The target was a minor capsid protein from the Bacillus cereus group, with the sequence: MFSITDVTNLVKQGLTGYTVFPLEFPINSPVTSAYISLYSSSRSKAGVSPITVQIVVRDTHPSKSEATSFKLRDFLQNKTNFQLGQVQVIQAEAQSFPLFLGKDASGNYLYSNNYKFILNEGA

The starting design was a minibinder of 63 residues, with the sequence: MLERFVFSKLSPKERKAFVKIINERNPDEGIDLDDLTDEQLEEIFGPSPILPEEIVRRVRAAR

Computed backbone of the complex, before any changes:
Amino acid sequence: MFSITDVTNLVKQGLTGYTVFPLEFPINSPVTSAYISLYSSSRSKAGVSPITVQIVVRDTHPSKSEATSFKLRDFLQNKTNFQLGQVQVIQAEAQSFPLFLGKDASGNYLYSNNYKFILNEGA
Amino acid sequence: MLERFVFSKLSPKERKAFVKIINERNPDEGIDLDDLTDEQLEEIFGPSPILPEEIVRRVRAAR
């Protein structure tokens, strides 16, 4: 099994200097932070399950948020056969380039980073 | 805080409005979200990101 905490710990390795949260940005969270959302499509076949991992990166400057998102992409798209909690991830695959969503109420810039993790969890 | 945005429940007009906003905000990307199938869009946005409320209001106004 794995949890969203396992995903946050993984993403922190690719987002050095960022605080990574599950599900949403907490009230009064640091500006340079990210949150993670998970989505399962329920298309599990032959012990391989895809999950969608969305990582929303926030920063005060749009070019920094964008550059950090591409750096995260370099970290994840080169990873194969790694552990996520007790589950092996065969590959992480970027589903798009980083997508600018807009600014939050404080004027910080939000980019969505969308990945599919191919899990080897025997289902 | 904004679980009200559920991508899979958007009307065709709302979906087009959402895609248009994201495309407009990402003009230099090599991807055009209008070229994606509904299934591909669900793969990207199925987590239903927590959006700035101004985007949610604009999408809802398009229905």

The target site lay mostly on strands, which carried the aromatic Y35 and Y39, the polar Q54 and N114, and a largely hydrophobic stretch from L99 to K103, with L110 nearby. A loop contributed Q95 to P98, and a helix contributed E66. All structures and outcomes described here were computed, and none was measured. The starting design could not be placed reliably on the target, and each variant was made from and compared with the running best.

The first variant was I50→R + I55→V, in a binder loop and helix 3 respectively, where neither isoleucine had contacts that could be assigned. It outperformed the start in silico and became the running best. Binder R50 formed a salt bridge with target E24, while V55 only grazed target L101. A polar residue may have suited position 50 better, but neither mutation could be credited separately.

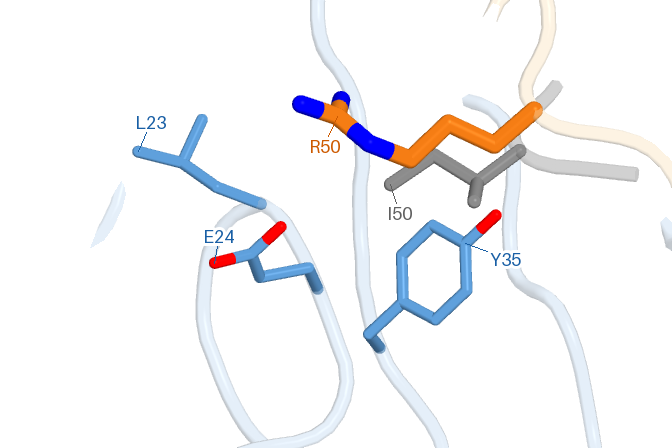
Binder I50→R near target L23, E24 and Y35, with the old side chain in gray, the new one in orange and target residues in blue. These views use one predicted model apiece and draw its polar contacts as dashes; only those that persist from model to model count as bonds in the text.

R25→E + D34→S changed a helix 1 arginine that lay against target F100 and G102 and hydrogen-bonded to the L101 backbone, along with a loop aspartate that had no lasting target contact. The pair was computed to be unfavorable, and the binder's placement became uncertain. Loss of the arginine's contacts was the more likely cause.

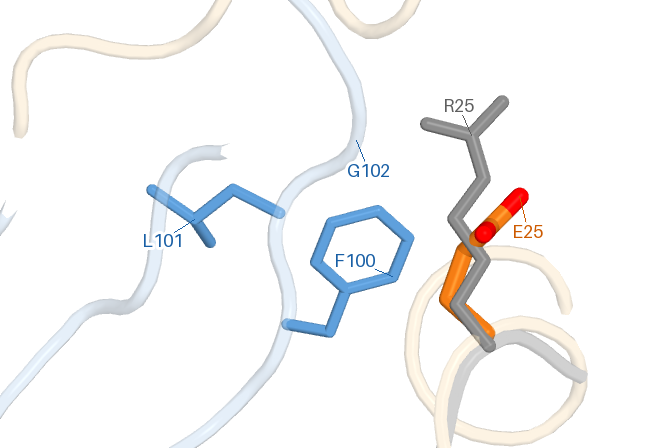
Binder R25→E beside target F100, L101 and G102.

R25→E was then made alone, replacing the same arginine beside target F100 to G102. This variant also underperformed in silico and had no dependable pose, so the mutation at 34 was not needed for the setback. Glutamate is shorter than arginine and cannot donate a hydrogen bond to a backbone carbonyl, which probably mattered here.

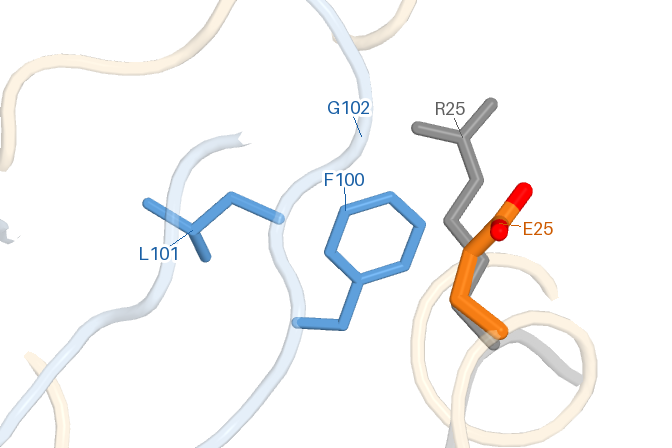
The single binder mutation R25→E, with target F100, L101 and G102.

P52→Q replaced a binder loop proline that rested on target L101 and G102. It was computed to be strongly unfavorable, leaving no well-defined complex. Proline offers a compact nonpolar surface and restricts the backbone, and a flexible, polar glutamine presumably supplied neither property.

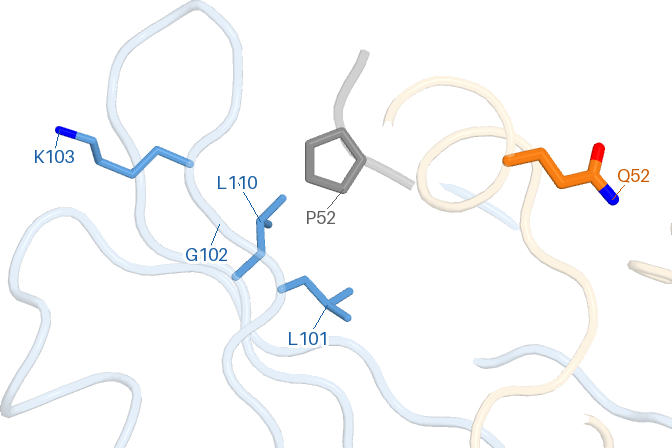
Binder P52→Q overlaid on the earlier design's pose, with target L101, G102, K103 and L110.

L51→V shortened the neighboring loop residue, which also contacted target L101. The mutation was computed to be roughly neutral and was not retained. Valine made no persistent target contact, but binder P52 now reached target K103 and L110, which may have offset the loss.

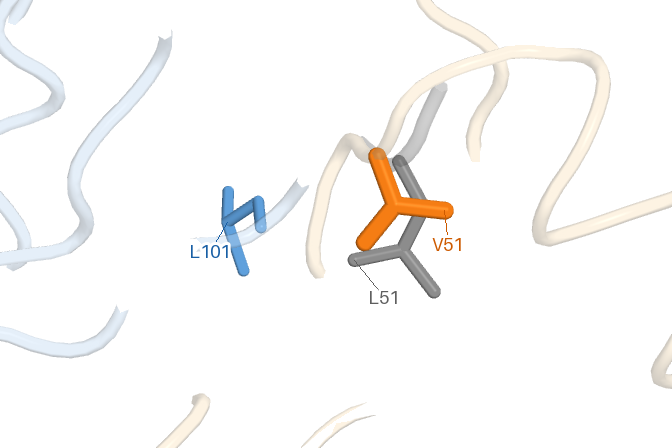
Binder L51→V next to target L101.

In N26→F + E43→K, the original loop asparagine sat against target L99 and F100 and hydrogen-bonded to the F100 backbone, whereas the helix 2 glutamate merely brushed target T52, Q95 and K116. The variant underperformed by a wide margin in silico and could not be positioned with confidence. A phenylalanine side chain cannot form that hydrogen bond, and lysine might have been repelled by target K116, so either could have contributed.

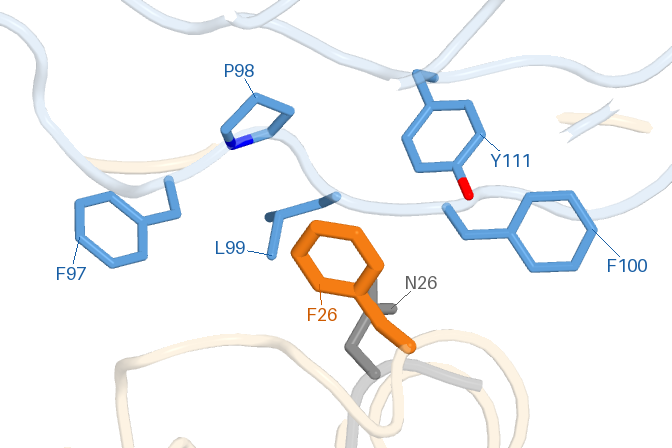
Binder N26→F among target F97, P98, L99, F100 and Y111.

R25→L + R50→L + P52→M altered the binder arginine beside target F100 to G102, the arginine paired with target E24, and the proline on target L101 and G102. Together these were computed to be highly unfavorable, and no reliable arrangement emerged. Hydrophobic side chains apparently could not stand in for the polar interactions or the proline's shape, although the individual effects were not resolved.

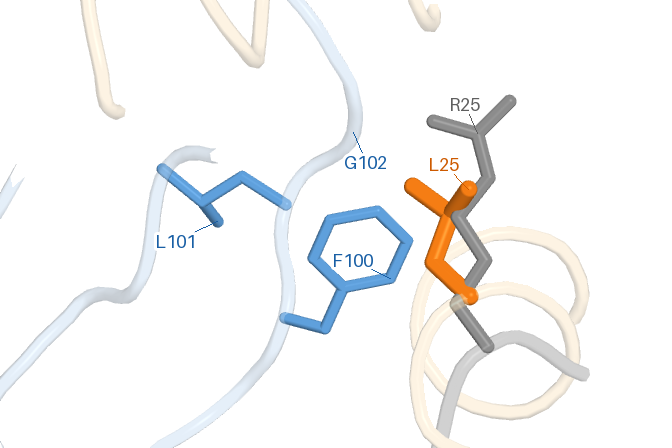
Binder R25→L superimposed on the earlier design's pose, with target F100, L101 and G102.

R50→Q removed the charge from the binder's partner for target E24. In silico it performed about as well as the running best, which kept its arginine. Glutamine lay against target E24 and Y35 and made a backbone hydrogen bond to Y35. The salt bridge therefore seemed replaceable by neutral contacts.

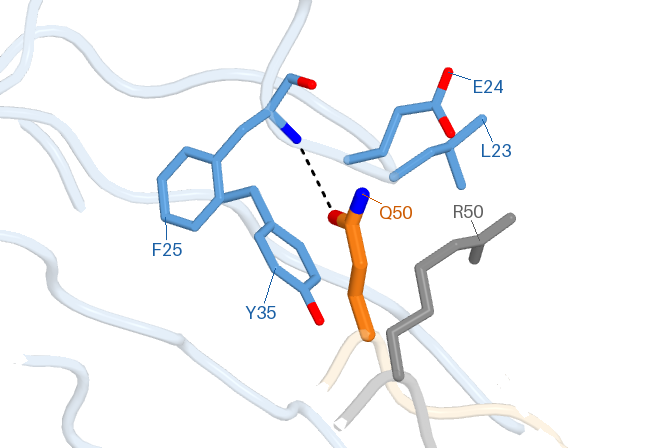
Binder R50→Q with target L23, E24, F25 and Y35.

N26→L + E29→D changed the asparagine bonded to the target F100 backbone and a loop glutamate that touched target F97 close to the similarly charged E66. The computed effect was strongly unfavorable, with no trustworthy pose. Leucine resembles asparagine in size but lacks its amide, and aspartate preserved the negative charge. This again suggested a need for the amide at 26, without isolating it.

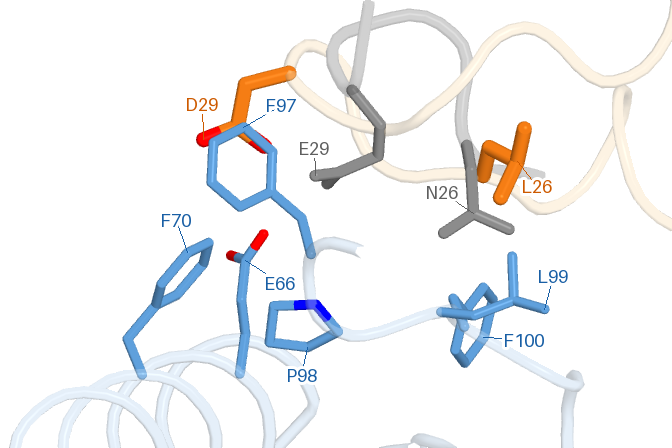
Binder N26→L + E29→D with target E66, F70 and F97 to F100.

E43→Y put an aromatic ring at the helix 2 position that lightly touched target T52, Q95 and K116. The variant underperformed in silico, and its position on the target was uncertain. The glutamate's marginal contacts did not explain this result.

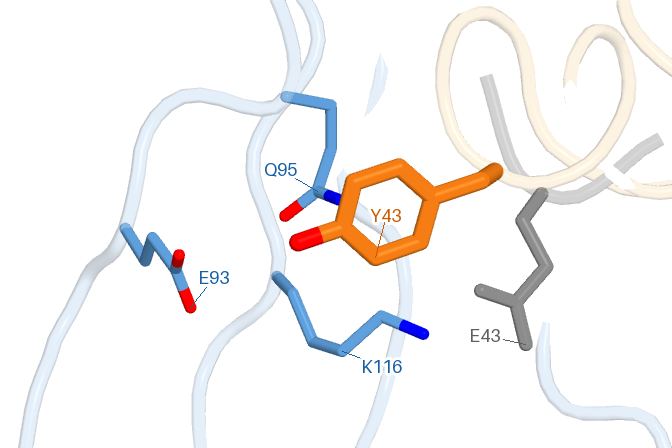
Binder E43→Y near target E93, Q95 and K116.

G46→S added a side chain to a binder loop residue that skimmed target Y39. It made little computed difference and was not carried forward. Serine had no consistent target contact. Elsewhere, binder R4 gained hydrogen bonds to target S37 and Y39, and binder I22 met target L99, while binder L2 left target F25 and Y35 and binder R25 left target G102. These shifts may have cancelled out.

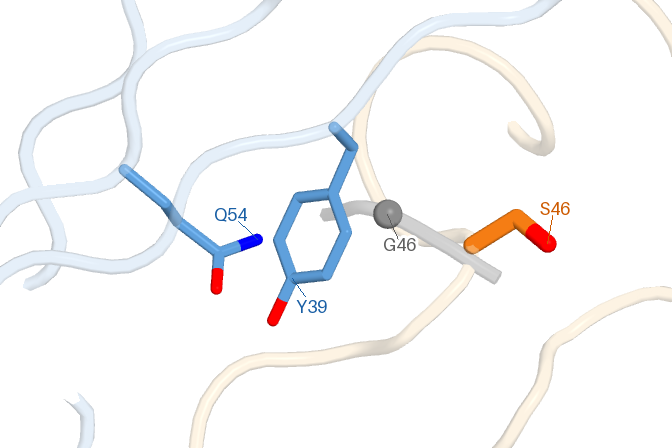
Binder G46→S with target Y39 and Q54.

F5→I + V6→K + S48→L involved binder loop residues, of which only S48 touched the target, faintly, at Y39. The combination was computed to be favorable and became the running best. Binder I5 and K6 remained without stable contacts, and L48 just reached target Q54. Binder P47, however, gained a backbone hydrogen bond to target Q54, and binder P49 settled against target Q54 and L101, while binder L2 withdrew from target F25 and Y35. The benefit may have come from reseating the loop, though it could not be assigned to one mutation.

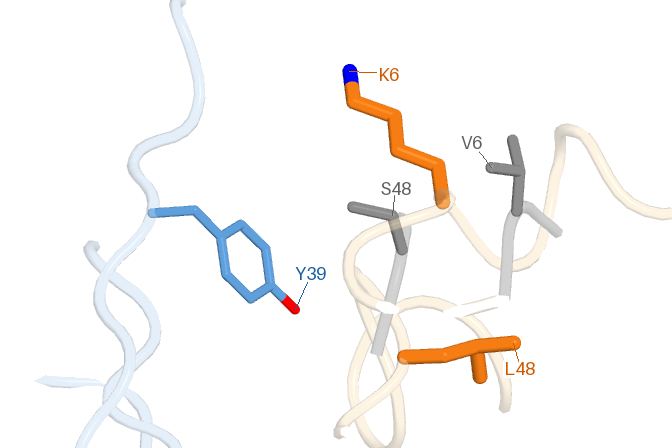
Binder S48→L + V6→K, shown with target Y39.

E43→P exchanged the helix 2 glutamate, now in marginal contact with target Q95 and K116, for proline. This variant greatly outperformed the running best in silico and replaced it. Proline itself only grazed target Q95 and N114, but binder N26 gained contact with target F97, and binder I44 with target L99. Since tyrosine had also removed the charge and fared worse, an effect of proline on the local backbone was the likelier explanation.

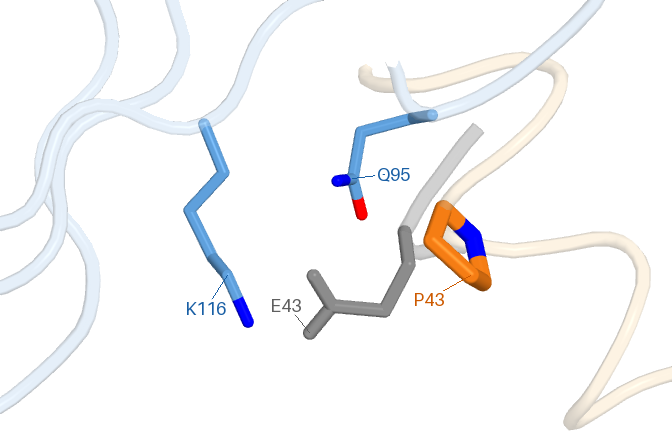
Binder E43→P beside target Q95 and K116.

E29→K reversed the charge of the loop residue lying on target F97 near E66. It was computed to be favorable and was carried forward. Lysine kept the contact with target F97 and formed a salt bridge with E66. Repulsion had probably become attraction, while the aliphatic part of the side chain still covered the aromatic ring.

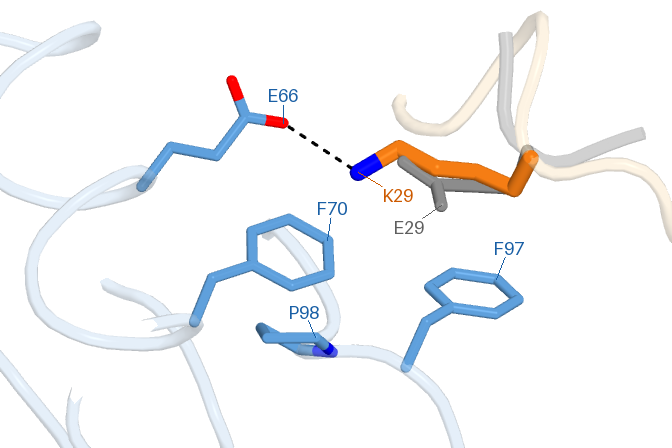
Binder E29→K with target E66, F70, F97 and P98.

R25→I + F45→M + L51→V changed the arginine bonded to the target L101 backbone, a helix 2 phenylalanine that contacted target L99 and bonded through its backbone to N114, and the leucine on target L101. The variant underperformed severely in silico. Binder I25 touched target F100 and L101 without the hydrogen bond, M45 kept its bond to target N114 but lost L99, and V51 scarcely reached target L101. Binder I22 and I44 also lost target L101 and L99 respectively, although binder P43 moved against target Q95. Because L51→V had been neutral in an earlier design, positions 25 and 45 were the stronger suspects.

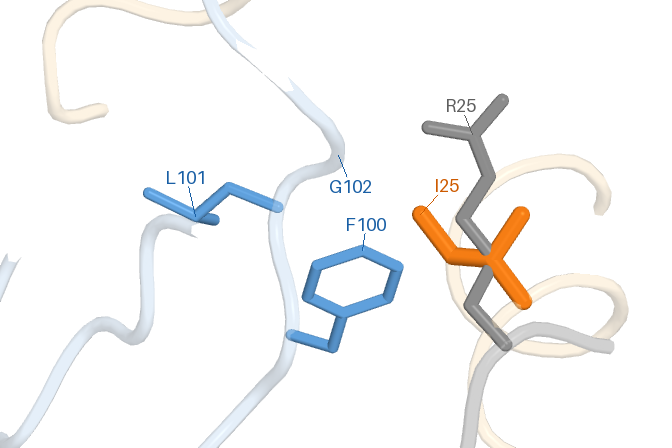
Binder R25→I alongside target F100, L101 and G102.

I44→L modified a helix 2 residue that rested on target S96 and L99 and made a backbone hydrogen bond to N114. The computed outcome was essentially unchanged, and isoleucine stayed. Leucine preserved those interactions, while binder K29 gained a hydrogen bond to the target P98 backbone and binder L33 met target F97. Either aliphatic isomer appeared to fit.

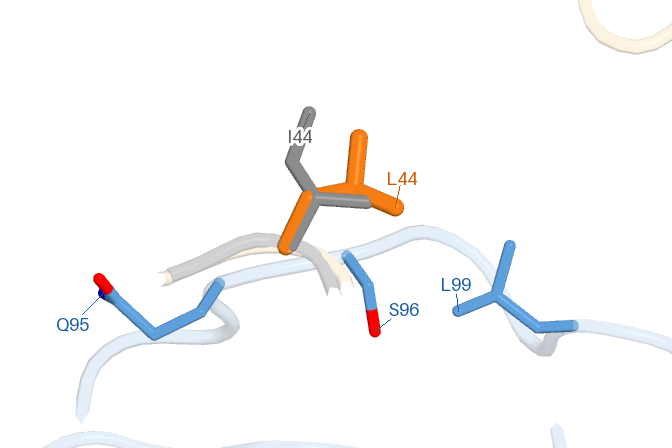
Binder I44→L with target Q95, S96 and L99.

P47→V replaced a loop proline that lay on target Y39 and hydrogen-bonded through its backbone to Q54. The mutation was computed to be unfavorable. Valine retained both interactions, but binder I44 lost target L99 and binder P49 lost target L101. The proline ring may thus have served to hold its neighbors in position.

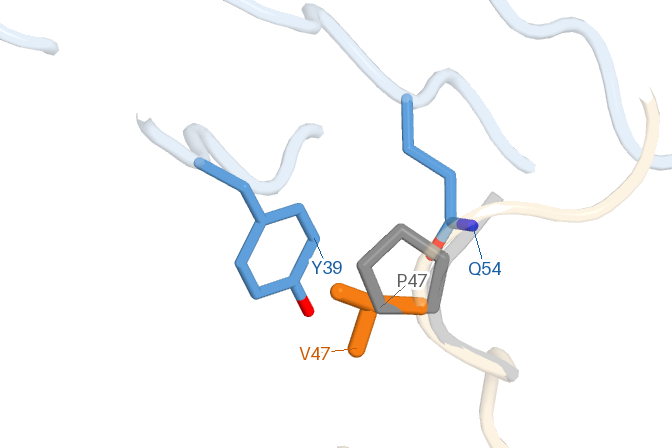
Binder P47→V near target Y39 and Q54.

P47→F + P52→S substituted both that proline on target Y39 and the one now spanning target L101, G102, K103 and L110. In silico the variant underperformed heavily, with no credible placement. This agreed with the earlier single mutations at these positions and suggested a loss of loop shape, though the share of each was unknown.

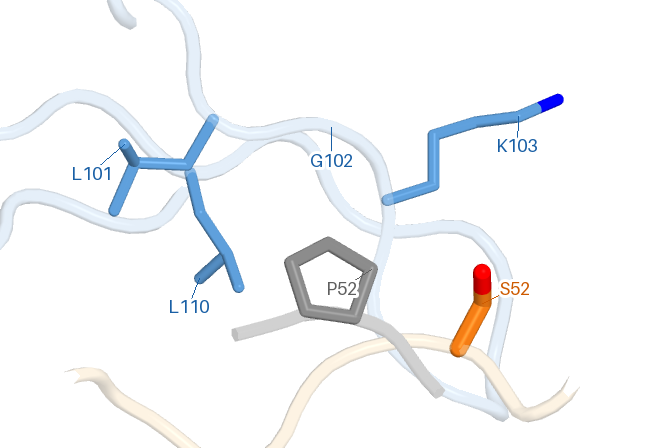
Binder P52→S laid onto the earlier design's pose, with target L101, G102, K103 and L110.

R50→Q was tested again in the current design, where the arginine made a backbone hydrogen bond to target Y35 and no longer paired with E24. It was computed to be about neutral and was not adopted. Glutamine kept the bond and also leaned on target Y35. Binder K29 gained a hydrogen bond to the target P98 backbone, while binder P49 lost target Q54. An interaction made through the backbone would plausibly tolerate either side chain.

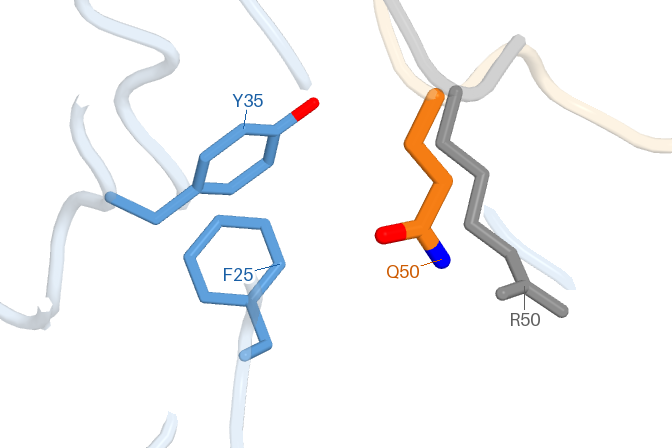
Binder R50→Q beside target F25 and Y35.

The best design overall carried F5→I + V6→K + E29→K + E43→P + S48→L + I50→R + I55→V. It far outperformed the start in silico and had a confidently predicted interface. Its sequence was: MLERIKFSKLSPKERKAFVKIINERNPDKGIDLDDLTDEQLEPIFGPLPRLPEEVVRRVRAAR

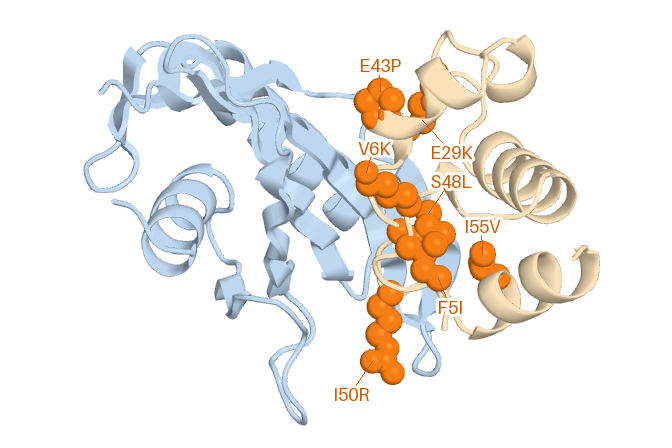
The whole final complex, with the target in pale blue, the binder in pale orange and side chains that differ from the start as orange spheres.

Taken together, the predictions favored a binder that covered the target from F97 to G102 while hydrogen-bonding to its backbone. Binder R25 and N26 did both, supported by I22 on target L101 and I31 on target F97. At binder position 29, lysine was preferred to glutamate opposite target E66. Hydrophobic residues at binder 44 and 45 covered target L99 and made backbone bonds to target N114, with either isoleucine or leucine accepted at 44 and proline favored just before it at 43.

The predictions also favored a proline-rich binder loop, with P47 against target Y39 and Q54, P49 against target Q54 and L101, and P52 across target L101 to K103 and L110. Binder position 50 accepted arginine or glutamine, and 51 tolerated valine as a lone change. The changes to avoid, by computation, were replacing P47 or P52, placing glutamate at 25 or tyrosine at 43, and combinations that removed the hydrogen-bonding side chains of R25 or N26.